# A nanobody against the helical face of a glutaredoxin

How does a binder cover an oily patch ringed with charges? It has to fit flexible methionines and aromatic rings closely while leaving the surrounding lysines and acids either paired or wet. That was the problem posed by a largely helical site on a glutaredoxin family protein from an unclassified Pseudoalteromonas, and the binder was a nanobody of 112 residues.

The target sequence: MSNLESSLRVELFYKEYCPFCKMVVKYINHQELNVELRETSLVSEYNEELVKEGGKKQVPCLKIIQAGNKTKWLYESMDIITYLKKHAAKLKLVE

The starting nanobody: EVQLVESGGGLVQAGGSLRLSCVASGITYPLEMMAWYRQPPGNERDWVATIFGGYLKYADSVKGRFTVSRDNAKNTLYLQMNSLEPEDTATYYCWDMDNDIWGQGTLVTVSS

Modelled complex:
């Protein structure tokens, strides 16, 4: 079961017309996961954060924010989906 | 009941080729998002390749050697594996990402 002292928040940096971004978004919606969506072509600040803090301009990218404000940046659509599937229980939308 | 059944695995010499099939049966669903994974002995399942609509993506370790294709009329996903190496030895699984359904796997053993 989840660690009650742990928190997991994830944000997906994506572009709406990017095919593999669409794939990740579709997966998120089908699995009803609580993932914050950050469209980088519409909001320049998201693109700036992605490049500066994540290290690459590439999308899709998942920003993983853990307890203690520890941040990981995960690129590549299938790595992202693998991560989301593994952590789905912590990420399900709460009723 | 939706099922995925992989086939085509076997023993092959290094440098050889195999074609794996993944046949979907049971129920109508979008075959839009599908992937191949493999699990080497004693290791976790690793991503190999994905098809999403008409778009293809491959893991770096298999680019240029493996090819995914699909026959929607037969509800079948294929993995053509060329220039096989011992490191490709694994149980190969197909995954229907829309429905979160996996096949049972097919064993590929590549001997040197």
């Amino acid at each position: 079961m989840s660690n009650l002292e742990s928190s997991l928040r994830v944000e997906l940096f994506y572009k709406e017309y990017c095919p593999f971004c669409k794939m990740v978004v579709k997966y998120i919606n089908h699995q009803e996961l609580n993932v914050e969506l950050r469209e980088t072509s519409l909001v320049s600040e998201y693109n700036e954060e992605l490049v500066k803090e994540g290290g690459k301009k590439q999308v899709p990218c998942l920003k993983i924010i853990q307890a203690g404000n520890k941040t990981k940046w995960l690129y590549e659509s299938m790595d992202i989906i693998t991560y989301l599937k593994k952590h789905a229980a912590k990420l399900k939308l709460v009723e | 009941e939706v099922q995925l059944v992989e086939s085509g695995g076997g023993l092959v010499q290094a440098g050889g080729s195999l074609r794996l099939s993944c046949v979907a049966s049971g129920i109508t669903y979008p075959l839009e998002m599908m992937a191949w994974y493999r699990q080497p002995p004693g290791n976790e399942r690793d991503w190999v390749a994905t098809i999403f609509g008409g778009y293809l993506k491959y893991a770096d370790s298999v680019k240029g050697r493996f090819t995914v294709s699909r026959d929607n009329a037969k509800n079948t996903l294929y993995l053509q594996m060329n220039s096989l190496e011992p490191e490709d030895t694994a149980t190969y699984y197909c995954w229907d990402m829309d429905n979160d359904i996996w096949g049972q796997g097919t064993l590929v053993t590549v001997s040197s």

Every structure and outcome here was computed, and none was checked by experiment. Residues are numbered sequentially along each chain, not by an antibody scheme. Each step made one or more swaps in the running best, which at first was the starting nanobody.

## The hydrophobic middle of the site

We began with T50Y, F52A and W95L together. In the binder's CDR2, T50 had rested on the target's M23 and M78, and F52 on its P19, K22 and M23. In CDR3, W95 had covered the target's Y27, I81 and K85.

This variant was predicted to bind worse, and it had no reliable placement on the target. Crowding at position 50 or lost aromatic surface at the other two could have been responsible, but the swaps could not be separated.

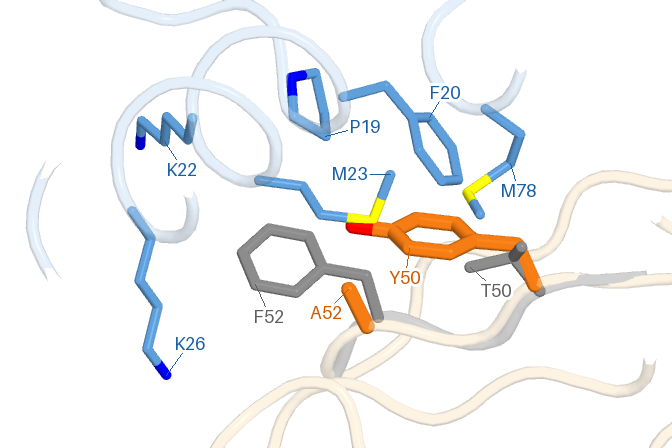
T50Y and F52A, laid onto the earlier pose near target P19, K22, M23 and M78, with old side chains gray, new ones orange and target residues blue. Only one of the repeated predictions is pictured each time, with dashes for its possible hydrogen bonds; the text counts only contacts that most of the models share.

The next step was F52G alone, which removed the binder's ring from the target's P19, K22 and M23. Predicted affinity slipped, and the binding mode became uncertain. A phenyl ring can shelter a proline, a methionine and the hydrocarbon stem of a lysine at once, so glycine probably left that surface bare.

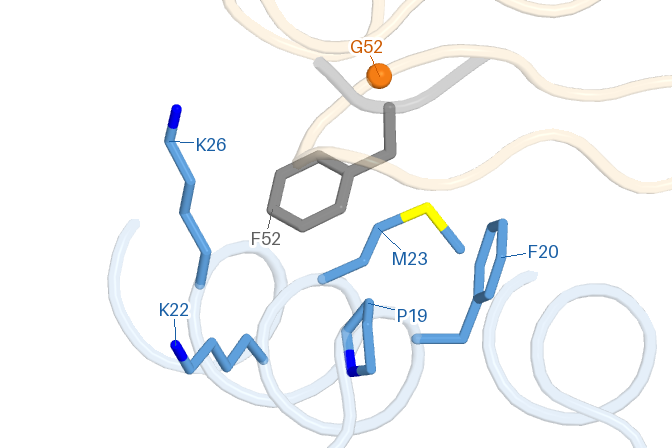
F52G, laid onto the earlier pose beside target P19, K22 and M23.

Then came W95V, at the binder tryptophan that spanned the target's Y27, I81 and K85. The prediction was a decline from the running best, with no dependable picture of the complex. Valine is hydrophobic too, but presumably lacked the reach and flat face of an indole.

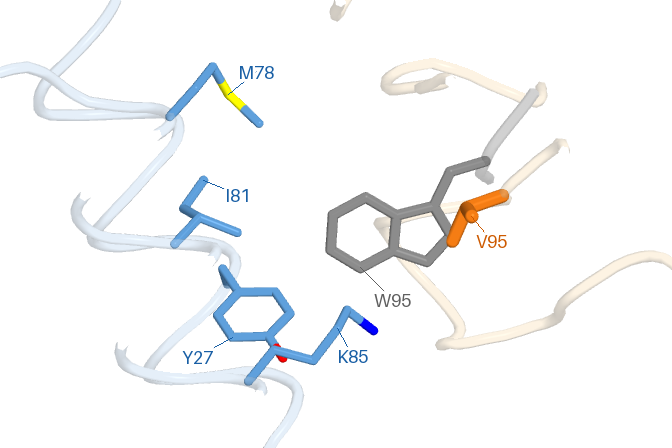
W95V, with target Y27, M78, I81 and K85.

Nearby in CDR3, M97W replaced a methionine that had nestled among the target's M23, M78 and I81. In modelled binding, the result was a loss relative to the running best. No convincing pose emerged, perhaps because a rigid double ring could not fit where a slender chain had.

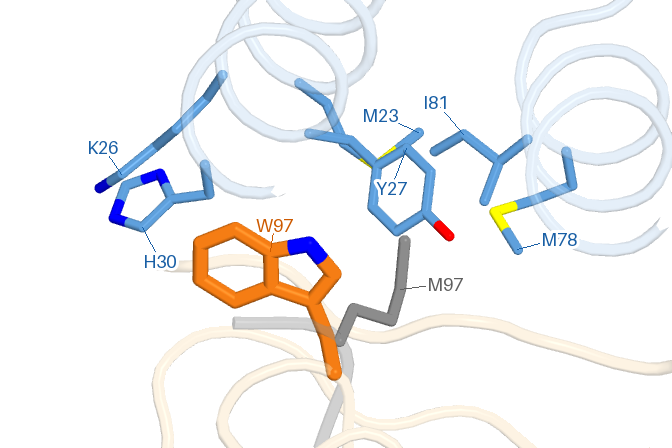
M97W, with target M23, Y27, M78 and I81.

A35G took a methyl group from the end of the binder's CDR1, where it had only grazed the target's M78. The interface was computed to be weaker, and its geometry was unresolved. So faint a contact hardly explains that, though glycine may have loosened the nanobody's own strand.

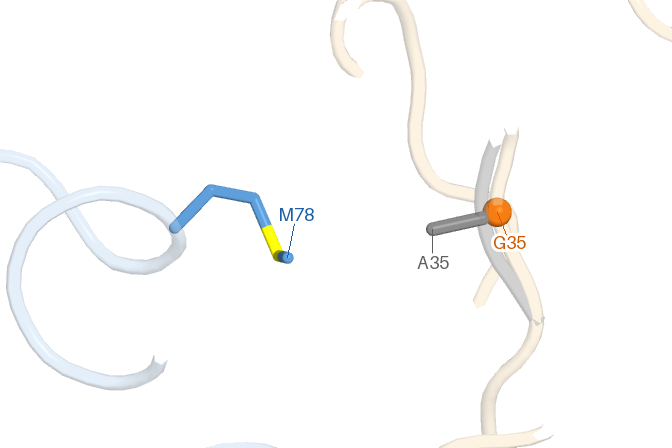
A35G, laid onto the earlier pose near target M78.

## CDR2 beside the target's F20

L56T put a small polar residue in place of a binder leucine that had just brushed the target's F20. Predicted affinity was essentially preserved, and the running best kept its leucine. Threonine brushed F20 in the same way, suggesting that this side chain contributed little to the interface.

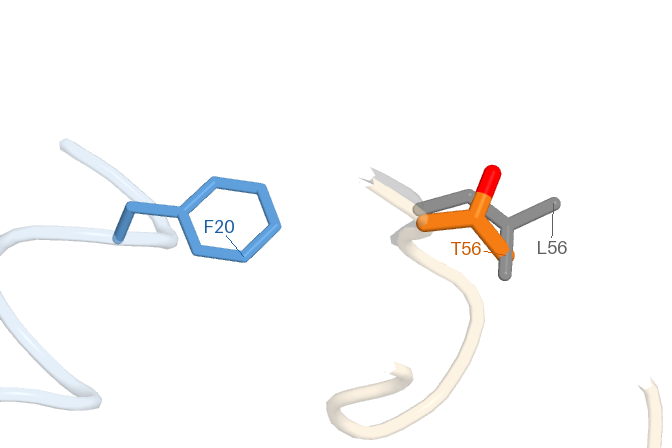
L56T, with target F20.

The following step combined T50Y, Y55V and K57Y. The binder's T50 had contacted the target's M23 and M78, Y55 had lain against P19 and F20, and K57 had leaned on F20 while forming a salt bridge with E76.

The computed outcome was a decline from the running best, without a trustworthy pose. Added bulk, a missing ring and a lost charge pair were all plausible causes. T50Y had now appeared in two weaker variants, but never by itself.

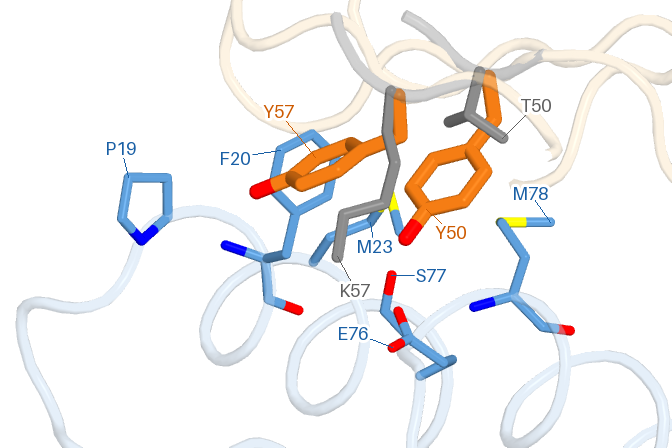
T50Y and K57Y, laid onto the earlier pose near target F20, M23, E76 and M78.

## The helix bearing the target's K26

In CDR1, M33F exchanged a binder methionine that had lain along the target's M23, K26 and Y27. Predicted binding showed a loss against the running best, and the nanobody found no settled position. Methionine can bend to follow a helix surface, and a stiff ring probably could not.

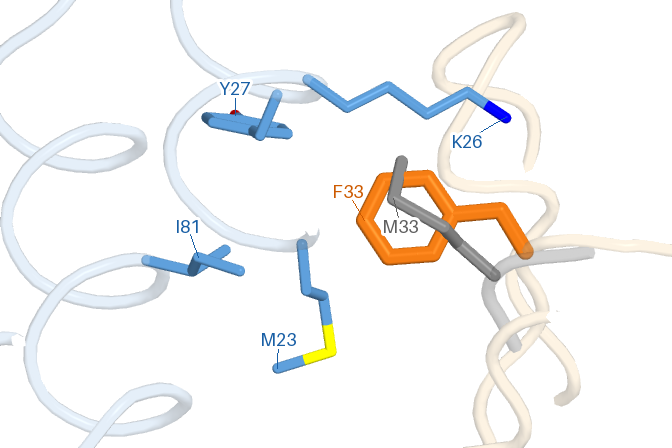
M33F, with target M23, K26, Y27 and I81.

D98Y, in CDR3, replaced the binder aspartate that had formed a salt bridge with the target's K26. This variant was predicted to bind better, and it became the running best.

Y98 lay against the target's K26 and H30, and hydrogen-bonded to H30 through both backbone and side chain. Elsewhere, the binder's W95 lost touch with Y27, and its M97 with I81. An exposed salt bridge often gains little over the same charges in water, and the binder's E32 had also been pairing with K26. A ring that buried surface and added hydrogen bonds was probably the better use of the position.

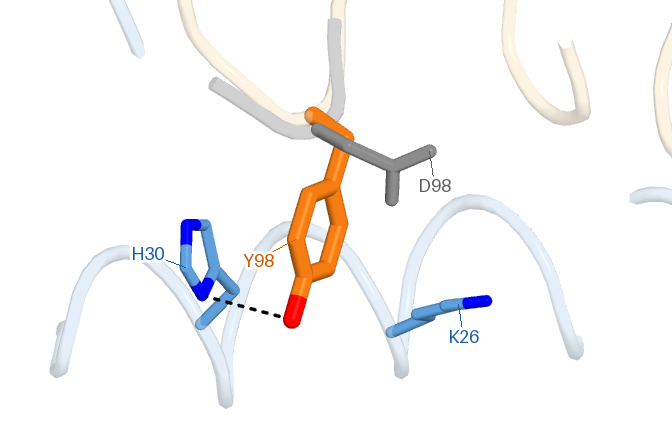
D98Y, with target K26 and H30.

## The two edges, at the target's P19 and K85

With Y98 in place, Y55H changed the CDR2 tyrosine that had covered the target's P19 and F20. Predicted affinity fell steeply, and no pose could be trusted. A smaller, more polar ring may have covered that hydrophobic edge too poorly in this version of the binder.

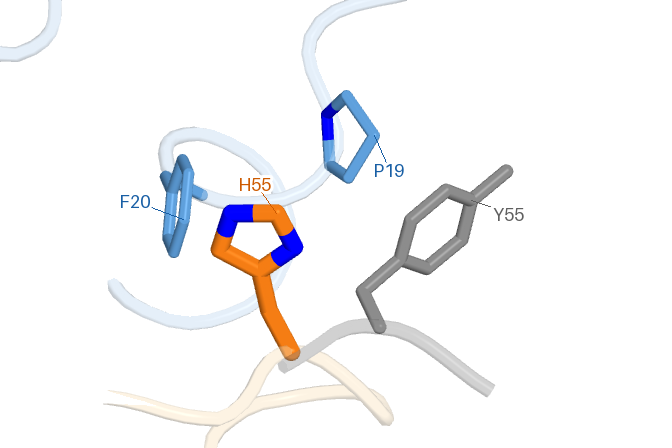
Y55H, with target P19 and F20.

At the opposite edge, D100A removed the CDR3 carboxylate that had paired with the target's K85. The prediction was a decline from the running best, with the docking left unclear. Alanine offered nothing in exchange for the charge, so the missing salt bridge was the likely cause.

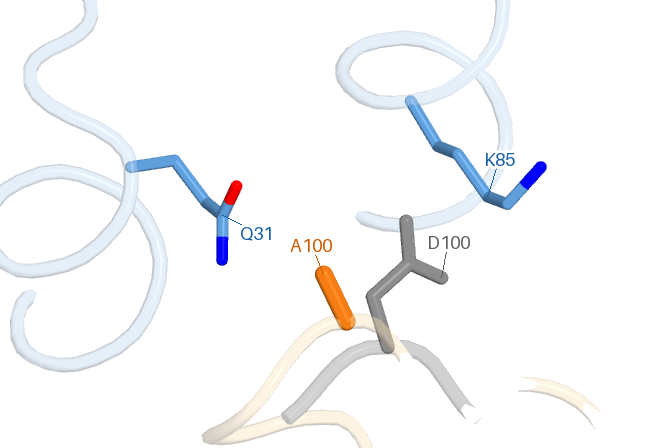
D100A, with target Q31 and K85.

Back in CDR2, Y55L substituted a branched aliphatic chain for the tyrosine on the target's P19 and F20. The modelled result was a loss relative to the running best, again without a well-defined complex. Proline and phenylalanine both sit well against aromatic faces, and hydrophobicity alone seemed not to be enough.

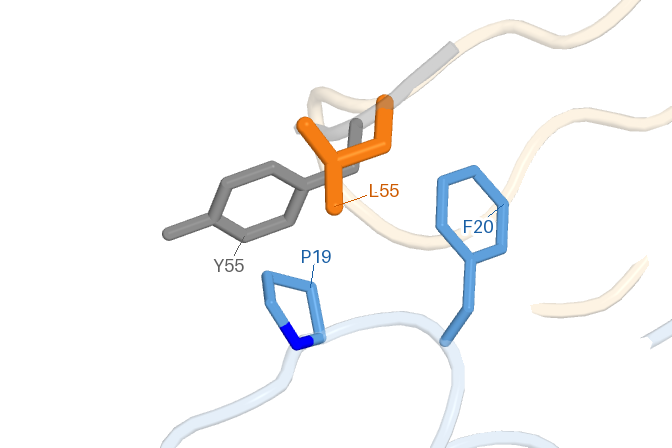
Y55L, with target P19 and F20.

## The loops around the target's M78 and F20

One step then joined Y29S, Y55H and M97L. The binder's Y29, in CDR1, had made no lasting contact with the target. Y55 had covered the target's P19 and F20, and M97 by now rested only on M78.

The interface was predicted to be stronger, and all three swaps were carried into the new running best. S29 stayed clear of the target, H55 kept the contacts with P19 and F20, and L97 reached M23, M78 and I81. Histidine had been very costly alone, so its effect evidently depended on the other swaps. Fuller packing by leucine was a possible reason, though this step did not isolate it.

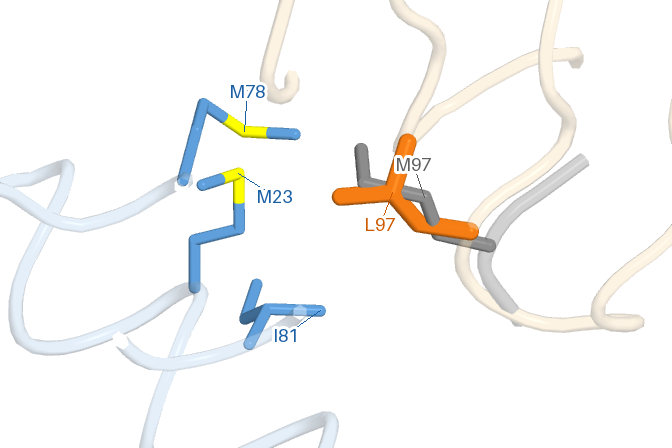
M97L, with target M23, M78 and I81.

L97M next restored methionine where the binder's leucine had met the target's M23, M78 and I81, leaving S29 and H55 in place. Computed affinity dropped sharply, and the pose became unreliable. This did isolate position 97: in this background, leucine mattered greatly. Its branched, less flexible chain may have steadied the middle of the interface enough to accommodate H55.

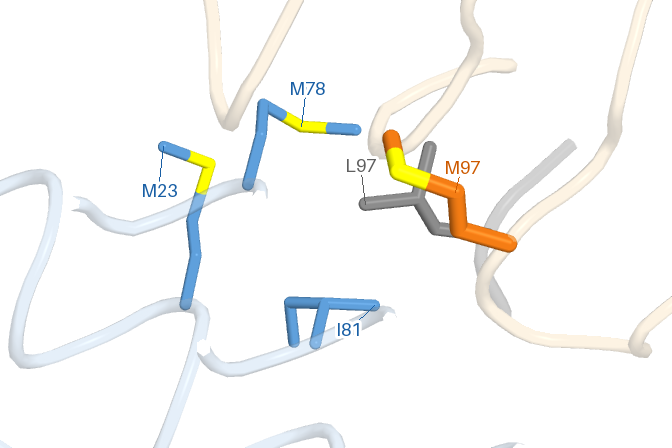
L97M, with target M23, M78 and I81.

L56P returned to the binder leucine that skimmed the target's F20. The predicted outcome was a decline from the running best. Proline skimmed F20 too, so the contacts did not explain it. Since threonine had been tolerated earlier, proline's constraint on the CDR2 backbone was the likelier culprit.

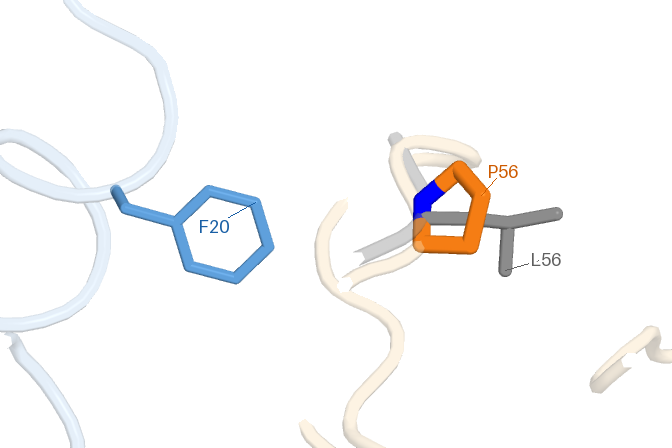
L56P, with target F20.

T50A trimmed the CDR2 threonine, which at this stage touched the target's F20, M23 and M78. In predicted binding, the result was a large gain, and this variant became the running best.

A50 touched only M78, but contacts shifted widely. In the binder's framework, Y37 settled against the target's T82 and E44 formed a salt bridge with K86, although D46 came close to the like-charged D79. The binder's F52 left F20, while W95 and L97 left M78. Removing a branched, polar side chain from a hydrophobic spot probably let the nanobody reseat itself and engage more framework.

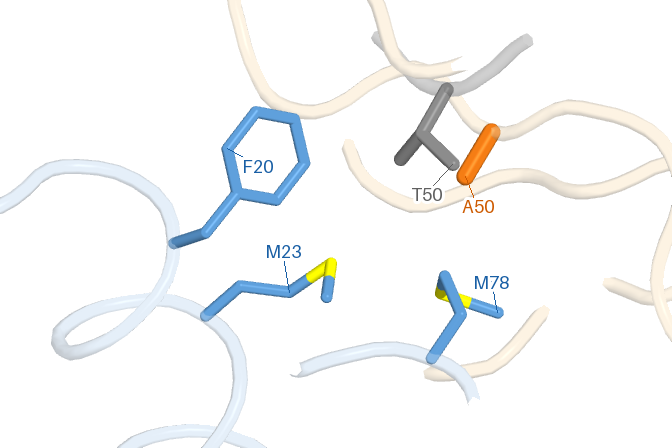
T50A, with target F20, M23 and M78.

L56I, L97M and N99L were then made together. The binder's L56 had lightly touched the target's F20, L97 now rested on I81, and N99 in CDR3 had no persistent contact.

This variant was predicted to bind about the same, so the running best stood. I56 still grazed F20, M97 contacted M78, and L99 stayed off the target, while the binder's E32 lost its salt bridge with K26. Methionine at 97 was tolerated here, perhaps because A50 had changed the fit, though the accompanying swaps might also have compensated.

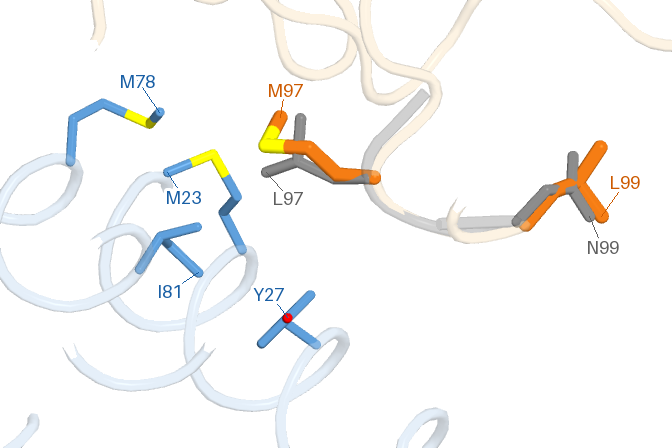
L97M and N99L, with target M23, Y27, M78 and I81.

## The whole interface

The best design overall carried Y29S, T50A, Y55H, M97L and D98Y. It was predicted to bind far better than the start, with a confidently modelled interface.

Its sequence: EVQLVESGGGLVQAGGSLRLSCVASGITSPLEMMAWYRQPPGNERDWVAAIFGGHLKYADSVKGRFTVSRDNAKNTLYLQMNSLEPEDTATYYCWDLYNDIWGQGTLVTVSS

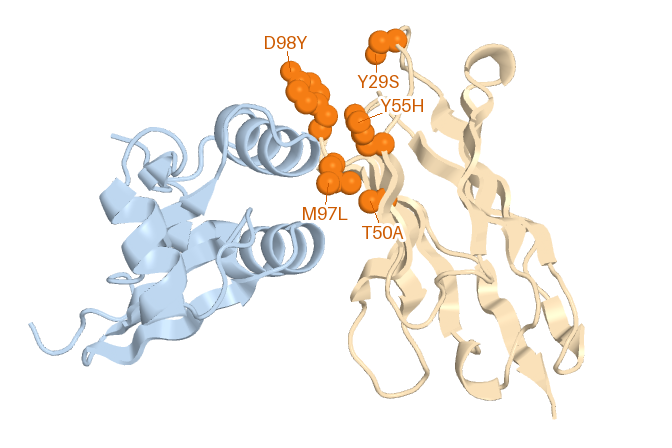
The final complex, with the target pale blue, the binder pale orange and side chains that differ from the start as orange spheres.

For the target's hydrophobic middle, the predictions favored fit over bulk: a small alanine at binder position 50 against M78, a flexible methionine at 33 along M23, K26 and Y27, and a medium aliphatic chain at 97, where leucine was the safer choice. Around these they favored aromatic faces, with F52 over P19, K22 and M23, W95 over Y27, I81 and K85, and Y98 against K26 and H30. Position 55 suited a ring on P19 and F20, with histidine acceptable only alongside other swaps.

At the rim, the predictions supported keeping the binder's D100 opposite K85. The final model also paired binder E32, E44 and K57 with target K26, K86 and E76, and set framework Y37 and W47 against M78, though none of these was tested alone.

The predictions disfavored phenylalanine at 33, tryptophan at 97, shrinking F52 or W95, glycine at 35 and proline at 56. They also cautioned against judging a swap apart from its surroundings, since the same residue at 55 or 97 fared very differently as the rest of the binder changed.